Q: What surface does this nanobody cover on its target, a coil-containing protein from Pontosvirinae?
The target sequence, possibly a single domain: MVKQEIQLSKKYVTKAHNAEQAGHKFELLFPQFKRMRMRKTCALTGLPMTRENSTIDRLDNRLGYLPANSAGVRNDVNQLKGQMEKLVSQTPDVEWEHILRMVQRTMKAIKEQEHDNA
The starting nanobody: QVQLQESGGGLVQAGGSLRLSCTVSGRTSSTIEEGWFRQAAGKGREFVAAMEGDGGNTYHTDSVKGRFTISKDSAKNTMYLQMNSLKPEDTAVYYCAHESIIWYRGGFYRITNWGQGTQVTVSS

In silico complex, binder last:
Amino acid sequence: MVKQEIQLSKKYVTKAHNAEQAGHKFELLFPQFKRMRMRKTCALTGLPMTRENSTIDRLDNRLGYLPANSAGVRNDVNQLKGQMEKLVSQTPDVEWEHILRMVQRTMKAIKEQEHDNA
Amino acid sequence: QVQLQESGGGLVQAGGSLRLSCTVSGRTSSTIEEGWFRQAAGKGREFVAAMEGDGGNTYHTDSVKGRFTISKDSAKNTMYLQMNSLKPEDTAVYYCAHESIIWYRGGFYRITNWGQGTQVTVSS
């Protein structure tokens, strides 16, 4: 109860400090930060998460922690997102639009196979 | 093109109850939460309550905790705000909201869609 609020408050101050040290604006209010950290589902995937395995992600990594640019996500999803961003940036002429199209086409093929096997 | 339609607002005496409804159409897999905000005359729009998708949390702002309850009926695509023990301070236009995260041009982007609003007036 009080112990959890103190822990969240310490994380809030630490996150704000680390963002400023990295040159990122930090404009989250504590209630916004708390709601993002207390989510039971990852905002990017819908997969279950806990306070222990979650973080706050900057959705566009060129911007800071603004309310519209922040979401509560699972740590491993955030790491995967970071790796994907790196790979896309290193692959000439491939943009996120092409990754989305590739995934959509793959999912359609999987659904058609499942339908045929049912 | 998520579309939201509120209903259930009106005039009620202090201590009374109302249930607001919000029918949401056009949802995609990118939905992260849905909820209610309110805006009193001359003030900014403030958060009231929200719910994550299935299996997730619900949230209520402190001033309505214990009095307001957010819920949904997935079969009817309808979200509800049950408002009990209403006070004159609850007088506002209530908006339902839908939030999603979409991929666009090198990143993820959070999008909020709003209903038209429904007036709730609580008389003393």
């Amino acid at each position: 109860m009080v112990k959890q609020e103190i822990q969240l408050s310490k994380k809030y101050v630490t996150k704000a400090h680390n963002a400023e040290q990295a040159g990122h604006k930090f404009e989250l209010l504590f209630p916004q930060f708390k709601r993002m950290r207390m989510r039971k589902t990852c905002a990017l995937t819908g997969l279950p998460m806990t306070r222990e395995n979650s973080t706050i992600d900057r959705l566009d990594n060129r911007l800071g922690y603004l309310p519209a640019n922040s979401a509560g996500v699972r740590n491993d999803v955030n790491q995967l997102k970071g790796q994907m961003e790196k790979l896309v940036s290193q692959t000439p002429d491939v943009e996120w639009e092409h990754i989305l199209r590739m995934v959509q086409r793959t999912m359609k093929a999987i659904k058609e196979q499942e339908h045929d096997n049912a | 093109q998520v579309q939201l339609q509120e209903s259930g607002g009106g005039l009620v005496q202090a201590g009374g109850s109302l249930r607001l409804s919000c029918t949401v159409s056009g949802r995609t897999s990118s939905t992260i939460e849905e909820g209610w905000f309110r805006q009193a005359a001359g003030k900014g729009r403030e958060f009231v309550a929200a719910m994550e998708g299935d299996g997730g949390n619900t949230y209520h702002t402190d001033s309505v905790k214990g009095r307001f309850t957010i819920s949904k009926d997935s079969a009817k695509n309808t979200m509800y705000l049950q408002m009990n023990s209403l006070k004159p301070e609850d007088t506002a236009v209530y908006y339902c909201a839908h939030e999603s995260i979409i991929w666009y041009r090198g990143g993820f982007y959070r999008i909020t869609n709003w209903g038209q609003g429904t007036q709730v007036t609580v008389s003393s």

A: Mostly loops, with helices at the edges. Numbering sequentially along each chain, the target's basic stretch of R35, R39 and K40, along with T41, faces the binder's CDR1, CDR2 and framework. CDR3 covers a hydrophobic patch formed by the target's A43, L44 and L59. All structures and binding effects here are computed, not measured. Each mutant is compared with the parent sequence, meaning the best design so far.

Q: How does the binder mutant E52H/D54N fare against the target?

A: Far worse, by prediction, with no reliable pose. In CDR2, E52 lies against target R39 and hydrogen-bonds to T41 and the backbone of K40 and T41, while D54 only grazes T41. Removing two acids beside a basic loop plausibly hurts, though their effects cannot be separated.

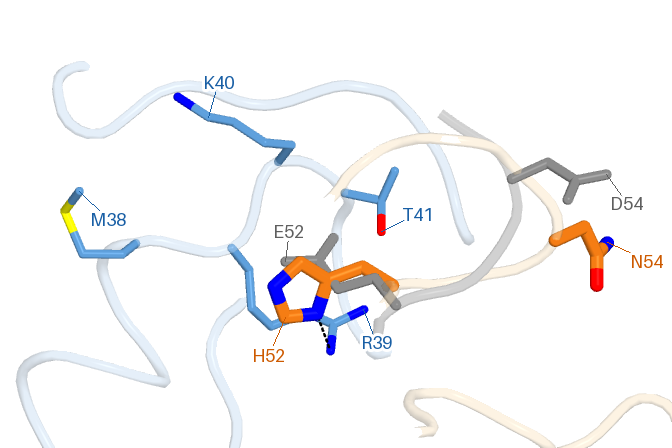
E52H/D54N near target M38, R39, K40 and T41, with old side chains gray, new ones orange and target residues blue. Throughout, dashed lines are the polar contacts of just the one model drawn; the text counts only contacts that most of the models share.

Q: I need a binder at least as good as the parent sequence. Does G106L/F108L clear that bar?

A: No, it is predicted to fall far short and has no dependable pose. In CDR3, G106 brushes target W96, and F108 rests on target L44, L59 and K81. Losing either glycine's flexibility or the aromatic ring could be responsible.

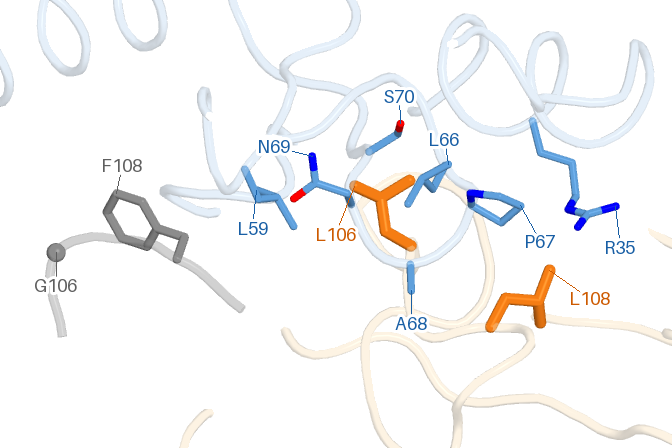
G106L/F108L overlaid on the parent's pose, near target R35, L59 and L66 to S70.

Q: Where does G107A land relative to the parent sequence?

A: Above it in the predictions, so the edit is carried forward. This CDR3 glycine has no lasting target contact, whereas alanine sits against target D60. The methyl group may fill a small gap or steady the loop in this setting.

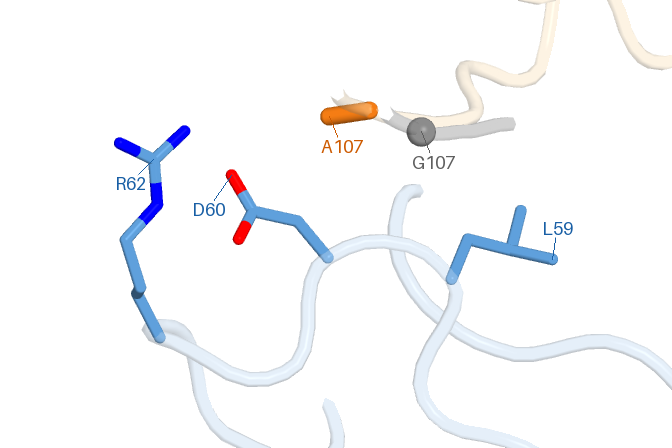
G107A beside target L59, D60 and R62.

Q: How does W103F/Y109K affect recognition of the target?

A: Predicted recognition improves, and both CDR3 edits join the parent sequence. Phenylalanine leans on target W96, as tryptophan does. Y109 skims target L59, and lysine skims L59 and A68. The binder's neighbouring R110 gains a backbone-to-backbone hydrogen bond with target A68, so the loop may sit better, but neither edit can take the credit alone.

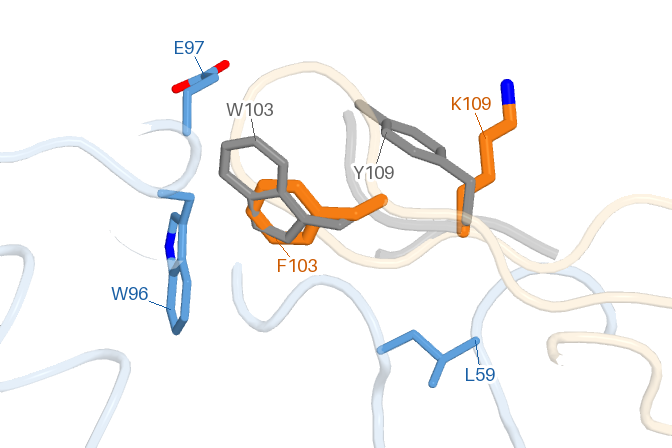
W103F/Y109K with target L59, W96 and E97.

Q: What happens to binding when the binder carries F108L alone?

A: Binding is expected to stay about level, and the parent sequence stands. Leucine keeps phenylalanine's contacts with target L59 and K81 but misses L44. The ring seems dispensable, which casts suspicion on G106L in the earlier pair, although the parent has since changed.

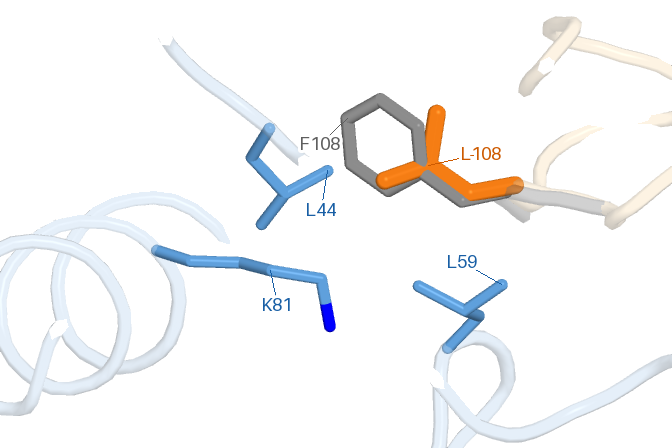
F108L among target L44, L59 and K81.

Q: How does E33Q/A107G fare?

A: It is predicted to fare much worse, with no trustworthy pose. E33, in CDR1, forms a salt bridge with target R39 that neutral glutamine cannot make. A107G also removes the methyl group that meets target D60, so either loss could contribute.

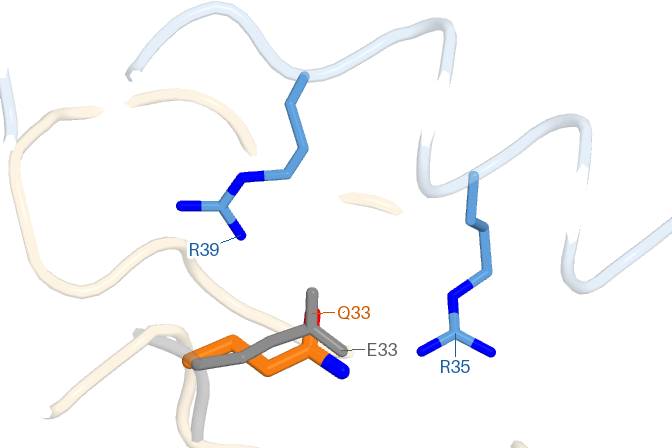
E33Q overlaid on the parent's pose, beside target R35 and R39.

Q: Does G55S at least match the parent sequence?

A: It roughly matches it in the predictions, and is not adopted. This CDR2 glycine has no consistent contact, while serine lightly touches target T41. The binder's E52 gains contact with target K40 but loses a salt bridge to R39, and the binder's N57 loses its hydrogen bond to the backbone of target M38. These shifts may cancel out.

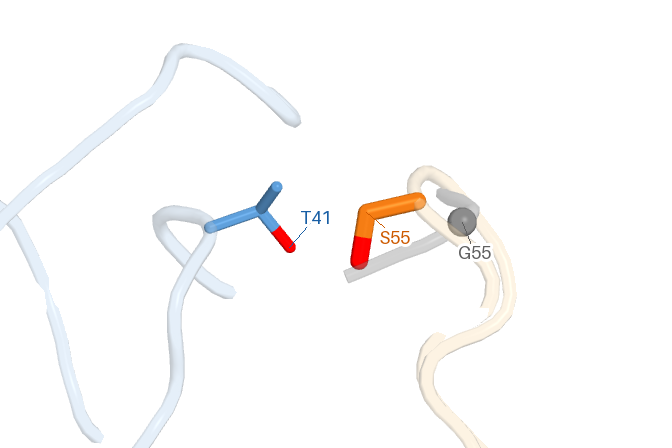
G55S next to target T41.

Q: Where does I101L/R110P land?

A: Far below the parent sequence, as modelled. In CDR3, I101 nestles against target A43, L44 and L59, but leucine keeps only L44. Proline touches target L59 and A68, yet lacks R110's hydrogen bonds to the backbone of A68 and S70, which fits a residue with no hydrogen to donate. New hydrogen bonds from binder Y59 to target R39 and binder R105 to target R62 apparently do not compensate.

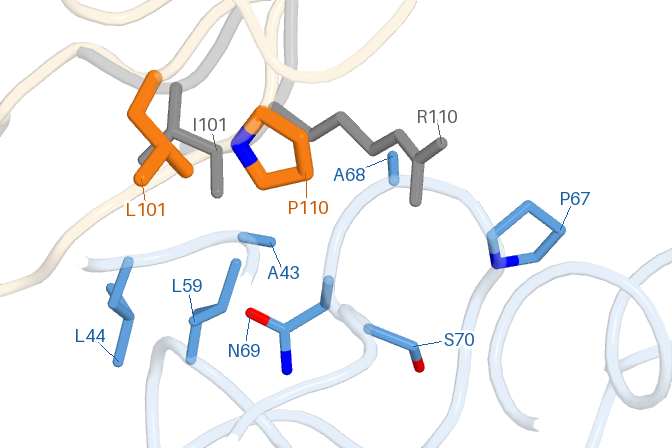
I101L/R110P with target A43, L44, L59 and P67 to S70.

Q: What is the effect of D54K/R110F on recognition?

A: Computed recognition suffers badly. D54 rests on target T41 and G46, whereas lysine hardly reaches T41 and brings positive charge toward a basic loop. Phenylalanine spreads over target L59, A68, S70 and A71 but loses R110's hydrogen bonds. Extra packing may be a poor substitute for them, though the charge reversal could also explain the drop.

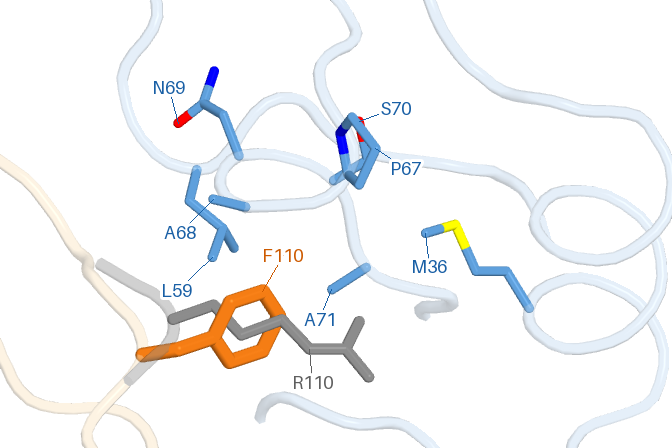
R110F with target M36, L59 and P67 to A71.

Q: What happens to binding with G55S/F108L together?

A: Binding is predicted to improve, and this mutant becomes the parent sequence. Serine grazes target T41, and leucine keeps only target L59. Binder F37 now meets target R35, and binder E52 settles against target K40 and T41. E52's salt bridge, N57's hydrogen bond and D54's contact with target T41 are lost. Each edit is about neutral alone, so the benefit seems to need both, for reasons the contacts leave unclear.

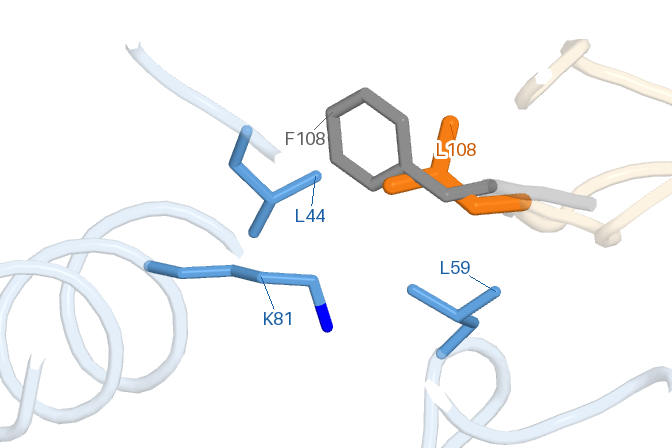
F108L facing target L44, L59 and K81.

Q: How does S29F/L108W fare?

A: Worse, according to the predictions. Position 29, in CDR1, has no stable target contact with either side chain. Tryptophan adds target K81 to leucine's contact with L59, but binder T58 loses a backbone hydrogen bond to target K40. The bulkier ring might shift the binder, although S29F could affect its own loop.

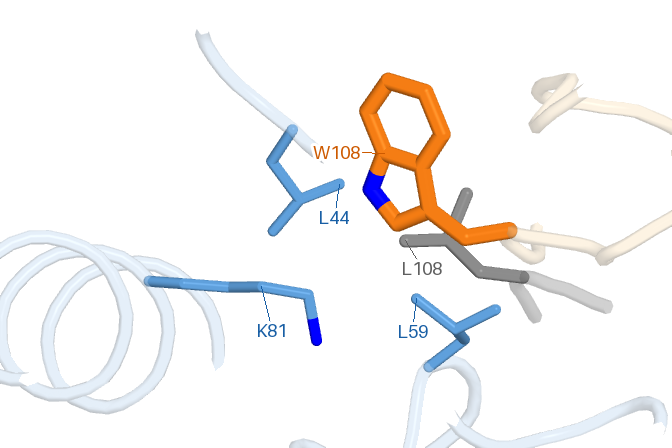
L108W with target L44, L59 and K81.

Q: Is A107K at least as good as the parent sequence?

A: No, it is predicted to fall short. Lysine keeps alanine's contact with target D60 and extends to target R62. That puts like charges close together, and their repulsion probably outweighs the added contact.

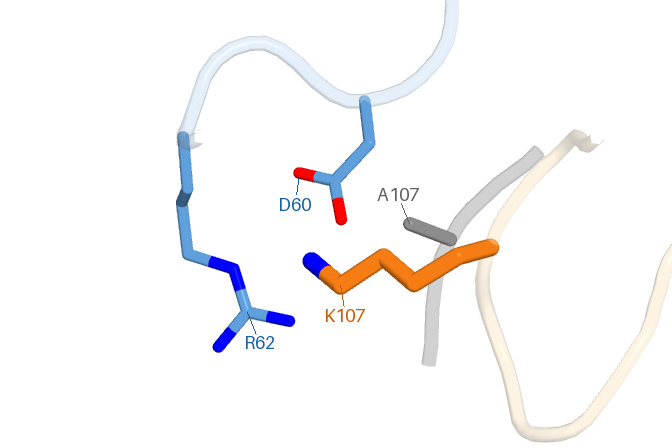
A107K beside target D60 and R62.

Q: Where does I32Y/F103W land?

A: Its predicted place is below the parent sequence. I32, in CDR1, touches target A43 and hydrogen-bonds through its backbone to target R39, and tyrosine does neither. Either ring at 103 meets target W96. Binder R110 gains a hydrogen bond to target P67, while binder D54 leaves target G46. The CDR1 loss is a plausible cause, but F103W also undoes part of an earlier improvement.

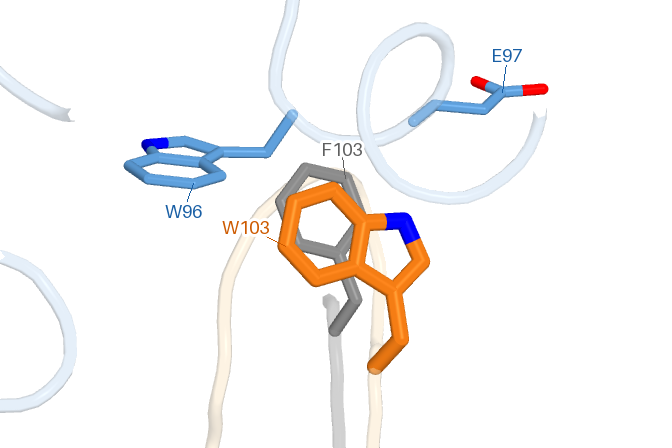
F103W near target W96 and E97.

Q: How does I32E/L108R affect recognition?

A: Modelled recognition suffers greatly. Glutamate still touches target A43 but loses the backbone bond to R39. Arginine reaches target L44, L59 and K81, forms a salt bridge with target D57 and hydrogen-bonds to the backbone of R58 and L59, yet its charge lies close to K81's. Meanwhile, binder F37, E52 and T58 lose contacts with target R35, T41 and K40 respectively. Local gains may come at the expense of the wider fit.

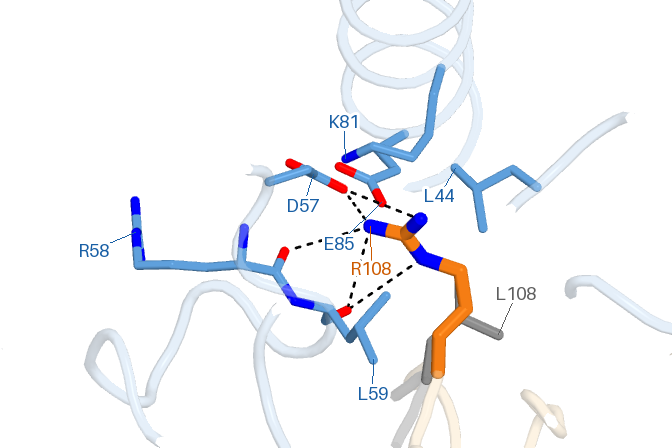
L108R among target L44, D57, R58, L59, K81 and E85.

Q: What happens to binding with E52L/G106Q?

A: Binding is expected to deteriorate sharply, and no convincing pose emerges. Leucine's side chain cannot reproduce E52's hydrogen bonds to target K40 and T41. G106 has no persistent contact in this parent, but glutamine could alter the shape of CDR3. Either edit may be responsible.

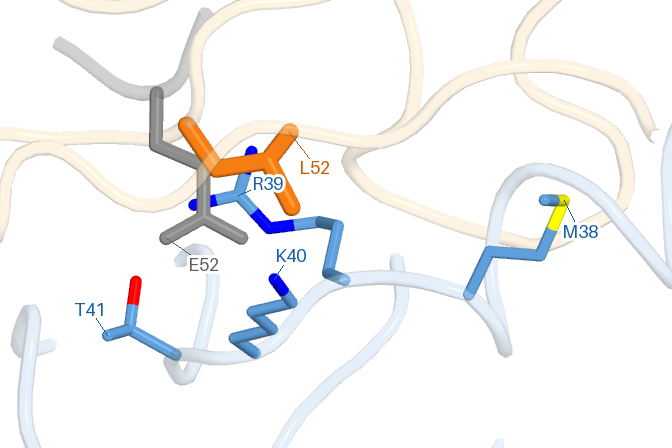
E52L overlaid on the parent's pose, near target M38, R39, K40 and T41.

Q: How does A107G fare by itself?

A: About equally, by prediction, so alanine stays. Glycine only brushes target D60 and R62, while binder R105 gains a backbone hydrogen bond to target R62, perhaps offsetting the lost methyl group. Alanine's advantage thus seems to depend on context. This also points toward E33Q in the earlier pair, though that mutant has a different parent.

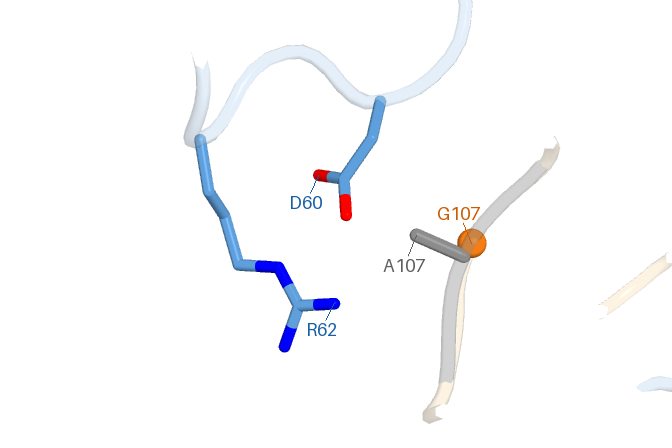
A107G beside target D60 and R62.

Q: Does I101L/G106R equal or surpass the parent sequence?

A: No, it is predicted to fall well short, without a credible pose. The edits reshape the side chain covering target A43, L44 and L59 and replace a non-contacting glycine with a long, charged residue. Both positions appear in earlier setbacks, but neither is tested alone.

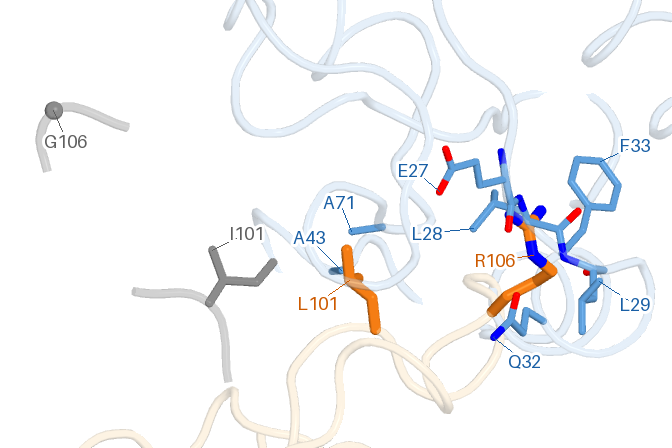
I101L/G106R overlaid on the parent's pose, with target E27, L28, L29, Q32, F33, A43 and A71.

Q: Which design is best overall?

A: The one carrying G55S/W103F/G107A/F108L/Y109K. It is predicted to be far better than the start, with moderate confidence in the modelled interface.
Its sequence is: QVQLQESGGGLVQAGGSLRLSCTVSGRTSSTIEEGWFRQAAGKGREFVAAMEGDSGNTYHTDSVKGRFTISKDSAKNTMYLQMNSLKPEDTAVYYCAHESIIFYRGALKRITNWGQGTQVTVSS

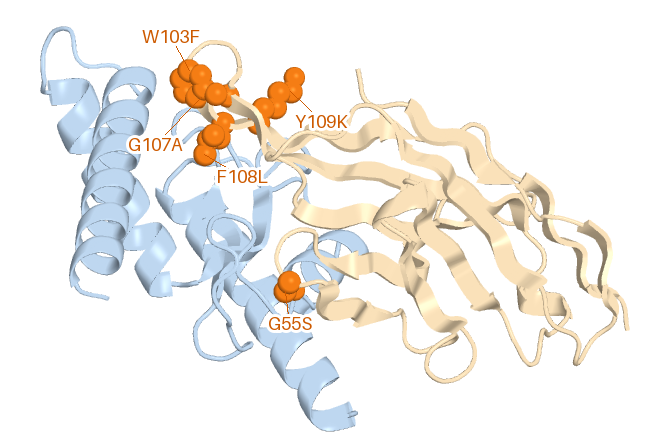
The final complex, with the target pale blue, the binder pale orange and the side chains that differ from the start as orange spheres.

Q: What does this target want from a binder?

A: The predictions favor acids facing its basic stretch. In the best design, binder E33 forms salt bridges with target R35 and R39, E99 pairs with R35, and E52 hydrogen-bonds to K40 and T41. The binder's aromatic F37, F47 and Y59 rest against that same stretch, and I32 holds target R39 through its backbone while touching A43.

In CDR3, they favor isoleucine at 101 over the hydrophobic patch, phenylalanine at 103 against target W96, a small residue at 107 beside target D60, and leucine at 108 on target L59, paired with serine at 55 in CDR2. Arginine at 110 supplies hydrogen bonds to the target backbone at A68 and S70.

They disfavor lysine at 107, near target R62. With less certainty, because these edits come in pairs, they also disfavor removing the acids at 33, 52 and 54, replacing I32, I101, G106 or R110, and putting tryptophan or arginine at 108. Added contacts seem to be worth little when they disturb the polar bonds already holding the target's loops.